# Fitting a nanobody to a GIY-YIG domain-containing protein

The nanobody covers a surface of helices, strands and loops on a GIY-YIG domain-containing protein from Chloroflexota. Nonpolar side chains lie there beside charged ones and exposed backbone.

Target sequence: MTATGKPTGEHSGSLPDSSGTYGLLLALPQSVQLRIGALGECRFETGWYVYLGSALGPGGLSARVGRHIGAQGRMHWHIDYLTRVAEVVRVGWRVGVERRECGWAQAVGGWPGARLALARFGASDCRCDTHLWTFSEQPDLARLPGAIALLDLAEPLP

Starting nanobody: QVQLQESGGGLVQAGGSLRLSCAASGRTDGIFKMAWFRQTPGKEREFVAAIRWIAGTTLYADSVKGRLTISRGNAKNTVSLQMNVLKPDDTAVYYCAARAFIDGEIKVYWGQGTQVTVSS

Modelled complex:
């Protein structure tokens, strides 16, 4: 559990194969316009994004989050379009079969500086306003509700 | 497993240029960052340049800014290091590194290195 430091922390981290709920912190280095399935043409401003999702399928958290980090393969979910141009820099996650992503999306929407990035993004199976929030300043995924594990991909090089 | 192979090293006169290349093979779909490091005998490896795989954002050591440029190569799963206005102090073994998310873990892979020698 190193918070930030570096000399003590190794760069390694792991996610389990278990089912769970996760949040992605994404960095978008320049504004883009994307066509996202049924949502159509969507504009994304430079900045920080937080996406909430669940990993209830085969391979659980490891497989689902790995797909987002690698950002390769076919387009399937709304988030797949964004990860092609934005970089996942941190993941927050919690094991369990309960779908918490809607509650997490509501919580993130209440964070300082949160703005709705795109209505109904990632929310086709629920009534949430969105599962994608945008920020001008880097938000802190540690604020996600409950006992959260964190994986940092933006750590210094060895 | 990810395998990295550097190429393009060699002997060059001061003020000259070289282009290094690094090809990744194996389980490359998990790579999210690639970098160049260099090492002279008796010293620790030092950071040279890095590129975030998806976003394309780059970072450079102060000692090489303006002279060395990291970019994604034309071939799939490659990165390049364009080295201009080379100095004798740039003489080193240059190593390619990759950070990848594989099997639930973040892993670091290293190439074997390629020698760059800059003569006065």
């Amino acid at each position: 559990m190193t918070a930030t430091g570096k000399p003590t922390g190794e760069h390694s981290g792991s996610l389990p194969d278990s089912s769970g709920t996760y949040g992605l912190l994404l960095a978008l280095p320049q504004s883009v316009q994307l066509r996202i399935g049924a949502l159509g043409e969507c504009r994304f401003e430079t900045g920080w994004y937080v996406y909430l999702g669940s990993a209830l399928g085969p391979g659980g958290l490891s497989a689902r989050v790995g797909r987002h980090i690698g950002a390769q393969g076919r387009m399937h979910w709304h988030i797949d379009y964004l990860t092609r141009v934005a970089e996942v820099v941190r993941v927050g996650w919690r094991v369990g079969v309960e779908r918490r992503e809607c509650g997490w999306a509501q919580a993130v929407g209440g964070w300082p500086g949160a703005r709705l990035a795109l209505a109904r993004f990632g929310a086709s199976d629920c009534r949430c306003d969105t599962h994608l929030w945008t920020f001008s300043e880097q938000p802190d995924l540690a604020r996600l509700p409950g006992a959260i594990a964190l994986l940092d991909l933006a750590e210094p090089l060895p | 497993q990810v395998q990295l192979q550097e190429s393009g090293g060699g002997l060059v006169q001061a003020g000259g240029s070289l282009r290094l290349s690094c090809a990744a093979s194996g389980r490359t779909d998990g790579i999210f960052k690639m970098a160049w490091f260099r090492q002279t005998p008796g010293k620790e490896r030092e950071f040279v340049a890095a590129i975030r795989w998806i976003a394309g954002t780059t970072l450079y050591a102060d000692s090489v800014k303006g002279r060395l440029t990291i970019s994604r190569g034309n071939a799939k799963n490659t990165v390049s290091l364009q080295m201009n206005v080379l100095k004798p102090d740039d003489t080193a073994v240059y190593y390619c590194a990759a950070r990848a998310f594989i099997d639930g873990e973040i892993k670091v892979y290293w190439g074997q290195g390629t020698q760059v020698t800059v003569s006065s």

Residues are numbered sequentially along each chain, not by an antibody scheme, and substitutions are always in the binder. All structures and binding outcomes here are computed predictions, not measurements.

## 1. I106V

In CDR3, I106 rests against target L151 and L153 and shares a backbone hydrogen bond with target G13. The mutant scores above the start and becomes the working design. Valine keeps both leucine contacts but loses the hydrogen bond, so the contacts do not explain the gain.

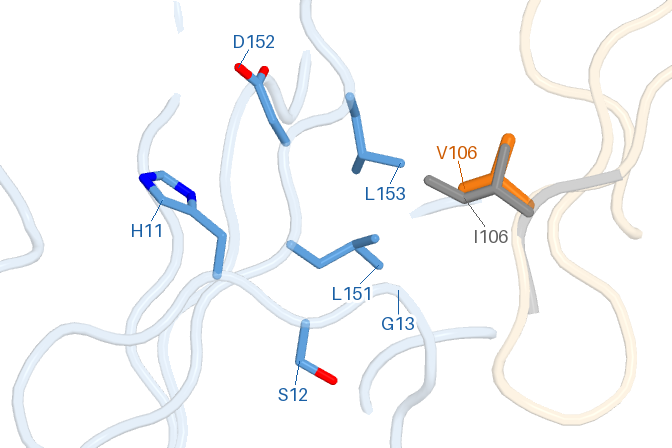
I106V near target G13, L151 and L153, with the old side chain gray, the new one orange and the target blue. Throughout, dashed lines are the polar contacts of just the one model drawn; the text counts only contacts that most of the models share.

## 2. I54L/T57I

In CDR2, I54 contacts target A71 and R84, while T57 grazes target P29. Predicted affinity is essentially unchanged, and the working design stays. The binder shifts, with L54 meeting target T83 and R84, and I57 meeting target P29, A86 and E87. Extra contacts evidently do not guarantee a gain.

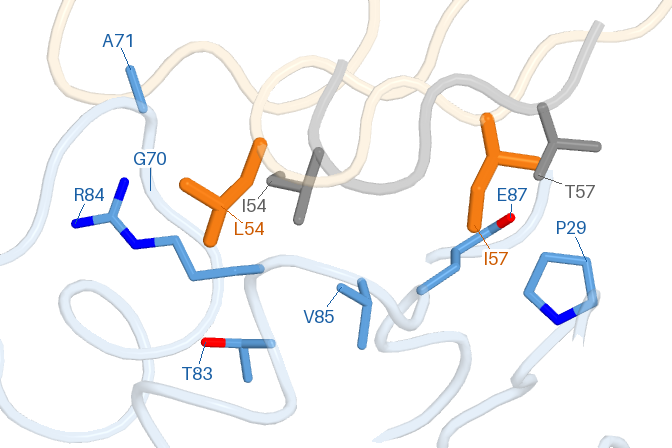
I54L/T57I near target P29, A71, T83, R84 and E87.

## 3. W53L/T57I

W53 in CDR2 has no lasting contact with the target, and T57 only brushes target P29. Predicted affinity increases, and both substitutions are carried forward. L53 also lacks a steady partner, but I57 lies against target P29, A86 and E87. Binder I54 gains target Q72, and binder A55 gains target V85. Replacing threonine's hydroxyl with hydrocarbon may improve packing, although neither substitution is tested alone.

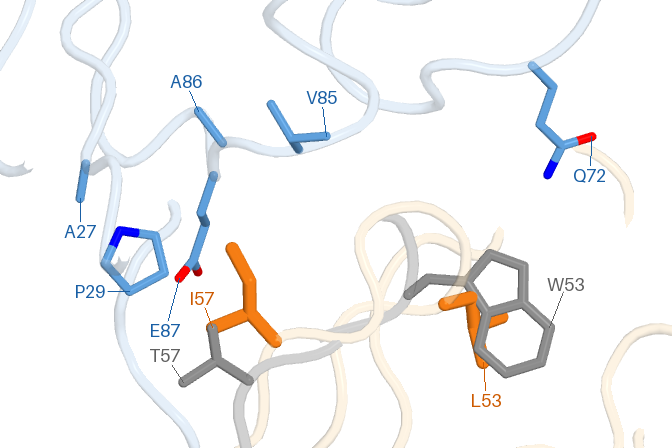
W53L/T57I near target P29, Q72, A86 and E87.

## 4. D103N/G104N

In CDR3, D103 skims target S62, while the G104 backbone hydrogen-bonds to that serine and to the target L15 backbone. This mutant scores level with the working design and is set aside. N103 has no stable contact, and N104 bonds to both of glycine's partners, which may be why little changes.

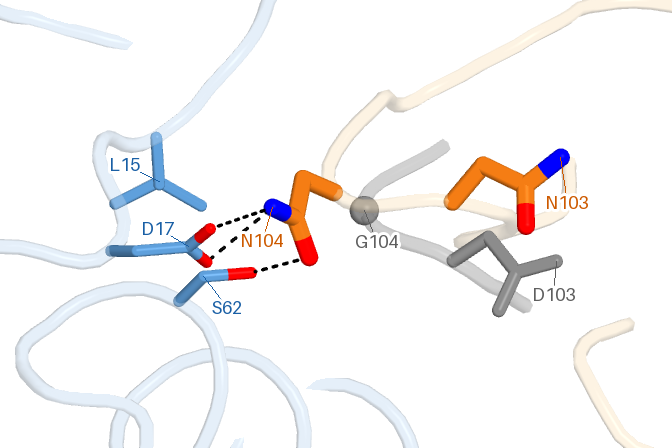
D103N/G104N near target L15, D17 and S62.

## 5. I54S/A55N

Binder I54 touches target A71, Q72 and R84, and its neighbor A55 touches target V85. Predicted affinity decreases, so the pair is dropped. S54 retains only target A71, N55 makes glancing contacts, and binder G104 loses its bond to target S62. Polar side chains probably cover this patch less well than nonpolar ones.

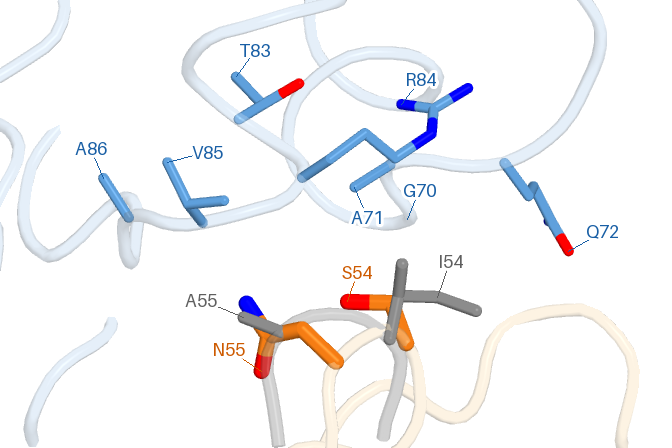
I54S/A55N near target A71, Q72, R84 and V85.

## 6. G104V

G104 holds target L15 and S62 through its backbone. With valine, predicted affinity stays about the same, and glycine is retained. V104 keeps the bond to target L15 and leans on target S62 instead of bonding to it. Neighboring CDR3 contacts rearrange, so gains and losses may cancel.

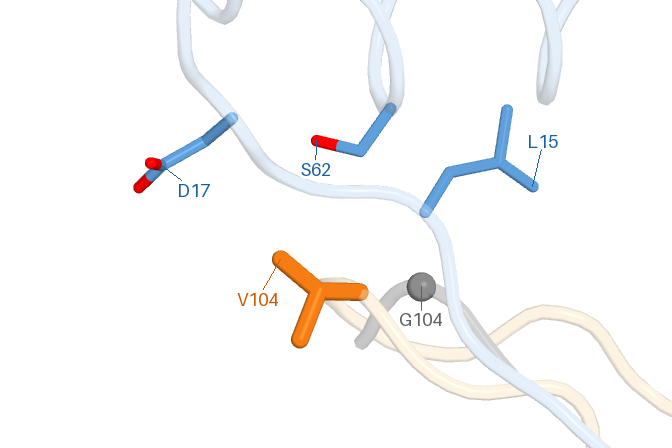
G104V near target L15, D17 and S62.

## 7. F32I/G104D

F32 in CDR1 sits against target I69, and G104 bonds to target L15 and S62. The mutant scores far below the working design. It cannot be placed reliably on the target, so its contacts are unknown. Losing the ring could hurt, as could bringing a negative charge near target D17.

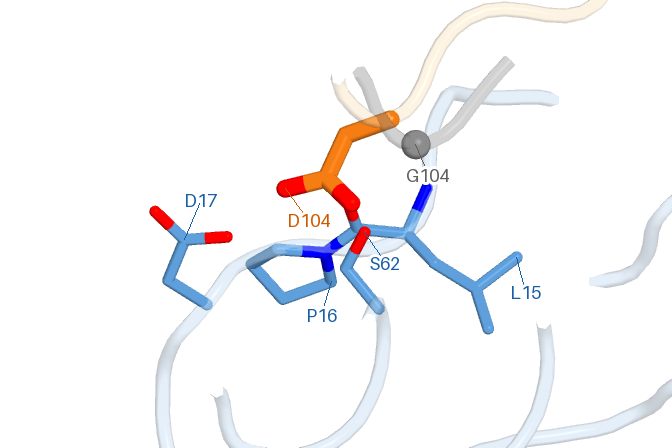
G104D overlaid on the earlier design's pose, near target L15, D17 and S62.

## 8. D29N/G104Y

D29 in CDR1 lightly touches target Q72, while G104 bonds to target L15 and S62. Predicted affinity decreases sharply, and neither substitution is kept. N29 still grazes target Q72. Y104 presses on target S62 but loses both hydrogen bonds, and the binder moves. The bulky ring plausibly pushes the loop away from its backbone partner.

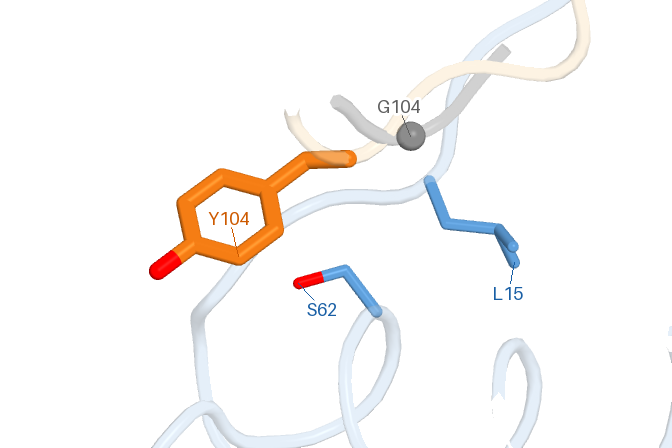
G104Y near target L15 and S62.

## 9. F101T/G104Y

F101 in CDR3 nestles among target L15, G66, I69 and L151, close to where G104 bonds to target L15 and S62. The pair scores far below the working design, and no dependable complex emerges. Threonine probably underfills the largely nonpolar site, while tyrosine may crowd the loop.

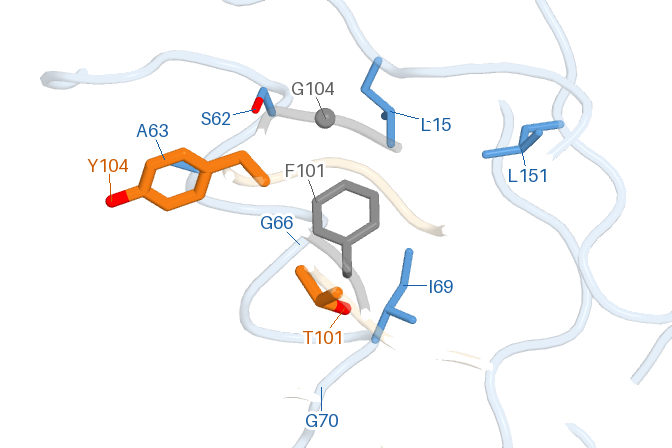
F101T/G104Y near target L15, S62, G66, I69 and L151.

## 10. F32I

The ring of F32 contacts target I69. Predicted affinity decreases with isoleucine, so phenylalanine stays. I32 still reaches target I69, but binder I54 loses target Q72, and new CDR1 hydrogen bonds do not compensate. The broad ring may simply fit better. The loss is smaller than with F32I/G104D, suggesting that aspartate adds its own penalty there.

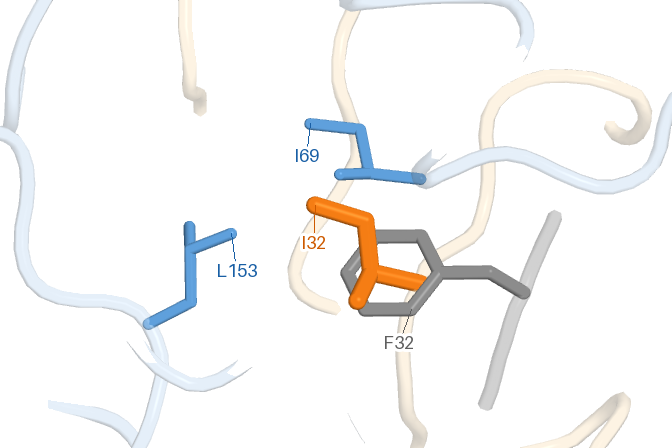
F32I near target I69 and L153.

## 11. I54L/F101G

I54 meets target A71, Q72 and R84, and F101 meets target L15, G66, I69 and L151. This mutant scores far below the working design and has no trustworthy modelled position. Removing the whole aromatic side chain is the likelier cause, since leucine at 54 is tolerated in mutant 2.

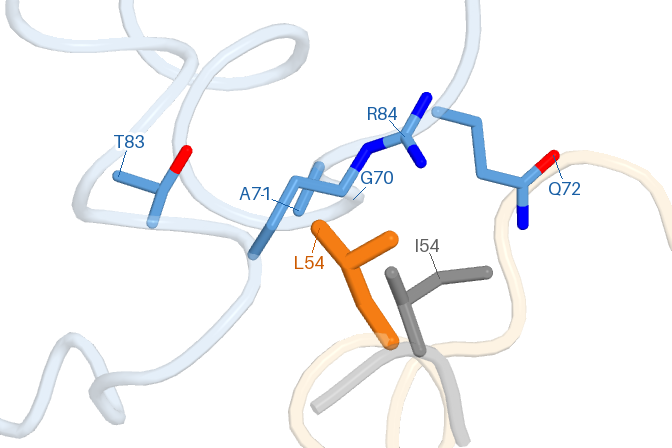
I54L overlaid on the earlier design's pose, near target A71, Q72, T83 and R84.

## 12. I54T/G104W

I54 lies against target A71, Q72 and R84, while G104 bonds to target L15 and S62. A large decrease in predicted affinity rules the pair out, and the binder's placement is uncertain. Tryptophan may be too large for this close backbone approach, and threonine may weaken CDR2 packing.

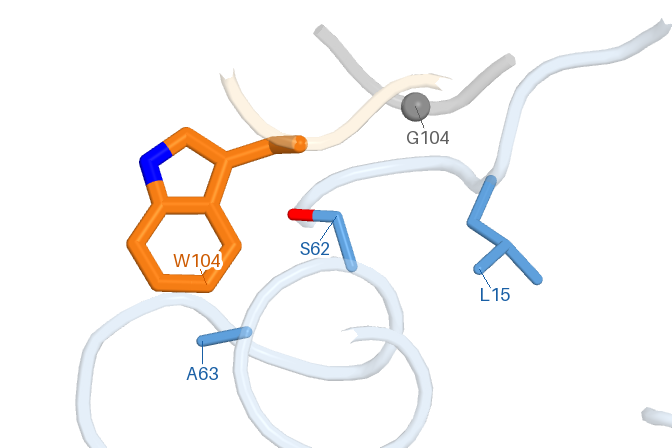
G104W near target L15, S62 and A63.

## 13. K33A/I54L

K33 in CDR1 forms a salt bridge with target E87, and I54 contacts target A71, Q72 and R84. The mutant scores above the working design and replaces it. A33 has no steady partner, while L54 spans target G70, A71, T83 and R84 as the binder repositions. Binder F47 gains target L157, binder R52 bonds to the target L153 backbone, and binder F101 gains target S62.

Trimming the lysine may let the interface settle more closely, outweighing the lost salt bridge. The gain, however, belongs to the pair.

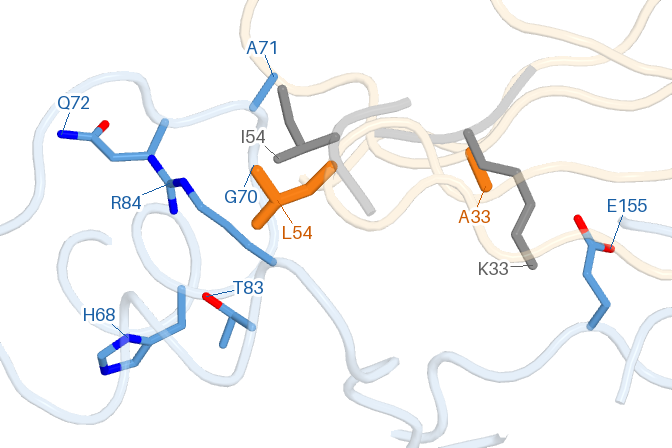
K33A/I54L near target G70, A71, T83, R84 and E155.

## 14. G104N

In the new working design, G104 still bonds to target L15 and S62. Predicted affinity decreases, and glycine stays. N104 bonds to both and also to target D17, but the binder loses contacts elsewhere, with target V65, G70 and L157. Asparagine is tolerated in mutant 4, so its cost may depend on the surrounding sequence and on how the binder sits.

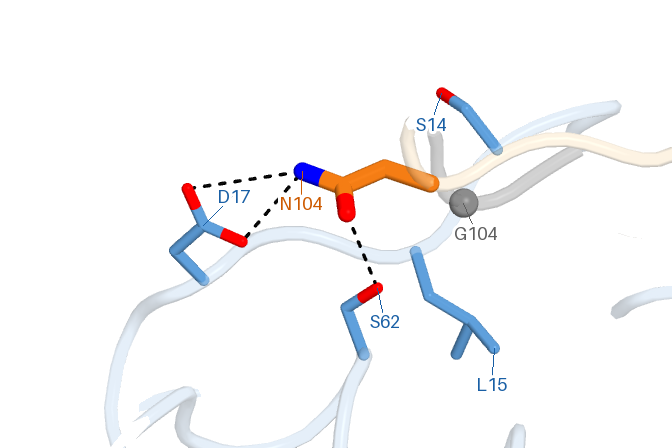
G104N near target S14, L15, D17 and S62.

## 15. R52I/F101S

R52 in CDR2 forms a salt bridge with target E87 and bonds to the backbone of target V88 and L153. F101 contacts target L15, S62, V65, G66, I69 and L151. The mutant scores far below the working design, with no reliable bound arrangement. It probably sacrifices both a polar anchor and a nonpolar one, though their shares cannot be separated.

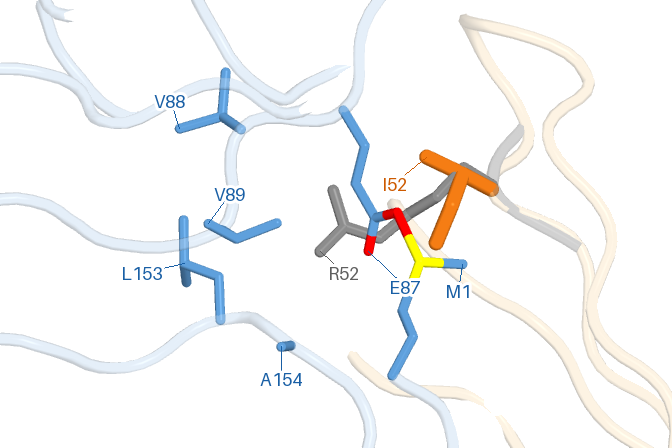
R52I overlaid on the earlier design's pose, near target E87, V88 and L153.

## The resulting design

The best design is mutant 13, which carries K33A/W53L/I54L/T57I/I106V. It scores far above the start, and its interface is modelled with confidence.

Final nanobody: QVQLQESGGGLVQAGGSLRLSCAASGRTDGIFAMAWFRQTPGKEREFVAAIRLLAGITLYADSVKGRLTISRGNAKNTVSLQMNVLKPDDTAVYYCAARAFIDGEVKVYWGQGTQVTVSS

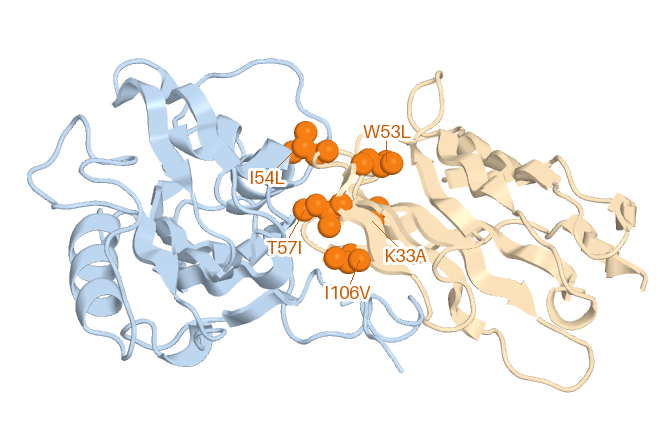
The final complex, with the target pale blue, the binder pale orange and side chains that differ from the start as orange spheres.

## What this target wants

The predictions favor phenylalanine at binder position 101, in the site lined by target L15, I69 and L151, and at binder position 32, against target I69. They also favor keeping binder R52 opposite target E87. The evidence for 52 and 101 comes only from paired substitutions. Binder R99 forms a salt bridge with target E155 but is never varied.

In CDR2, the favored side chains are nonpolar: leucine at 54 and alanine at 55 near target R84, and isoleucine at 57 near target P29. They come with alanine at binder position 33 and leucine at 53. Valine is preferred to isoleucine at binder position 106, beside target L151.

At binder position 104, glycine is the safest way to preserve the backbone bond to target L15. Valine and asparagine are neutral at best, and every mutant with aspartate, tyrosine or tryptophan there fares far worse. The predictions also argue against shrinking the two binder phenylalanines or making binder positions 54 and 55 polar together.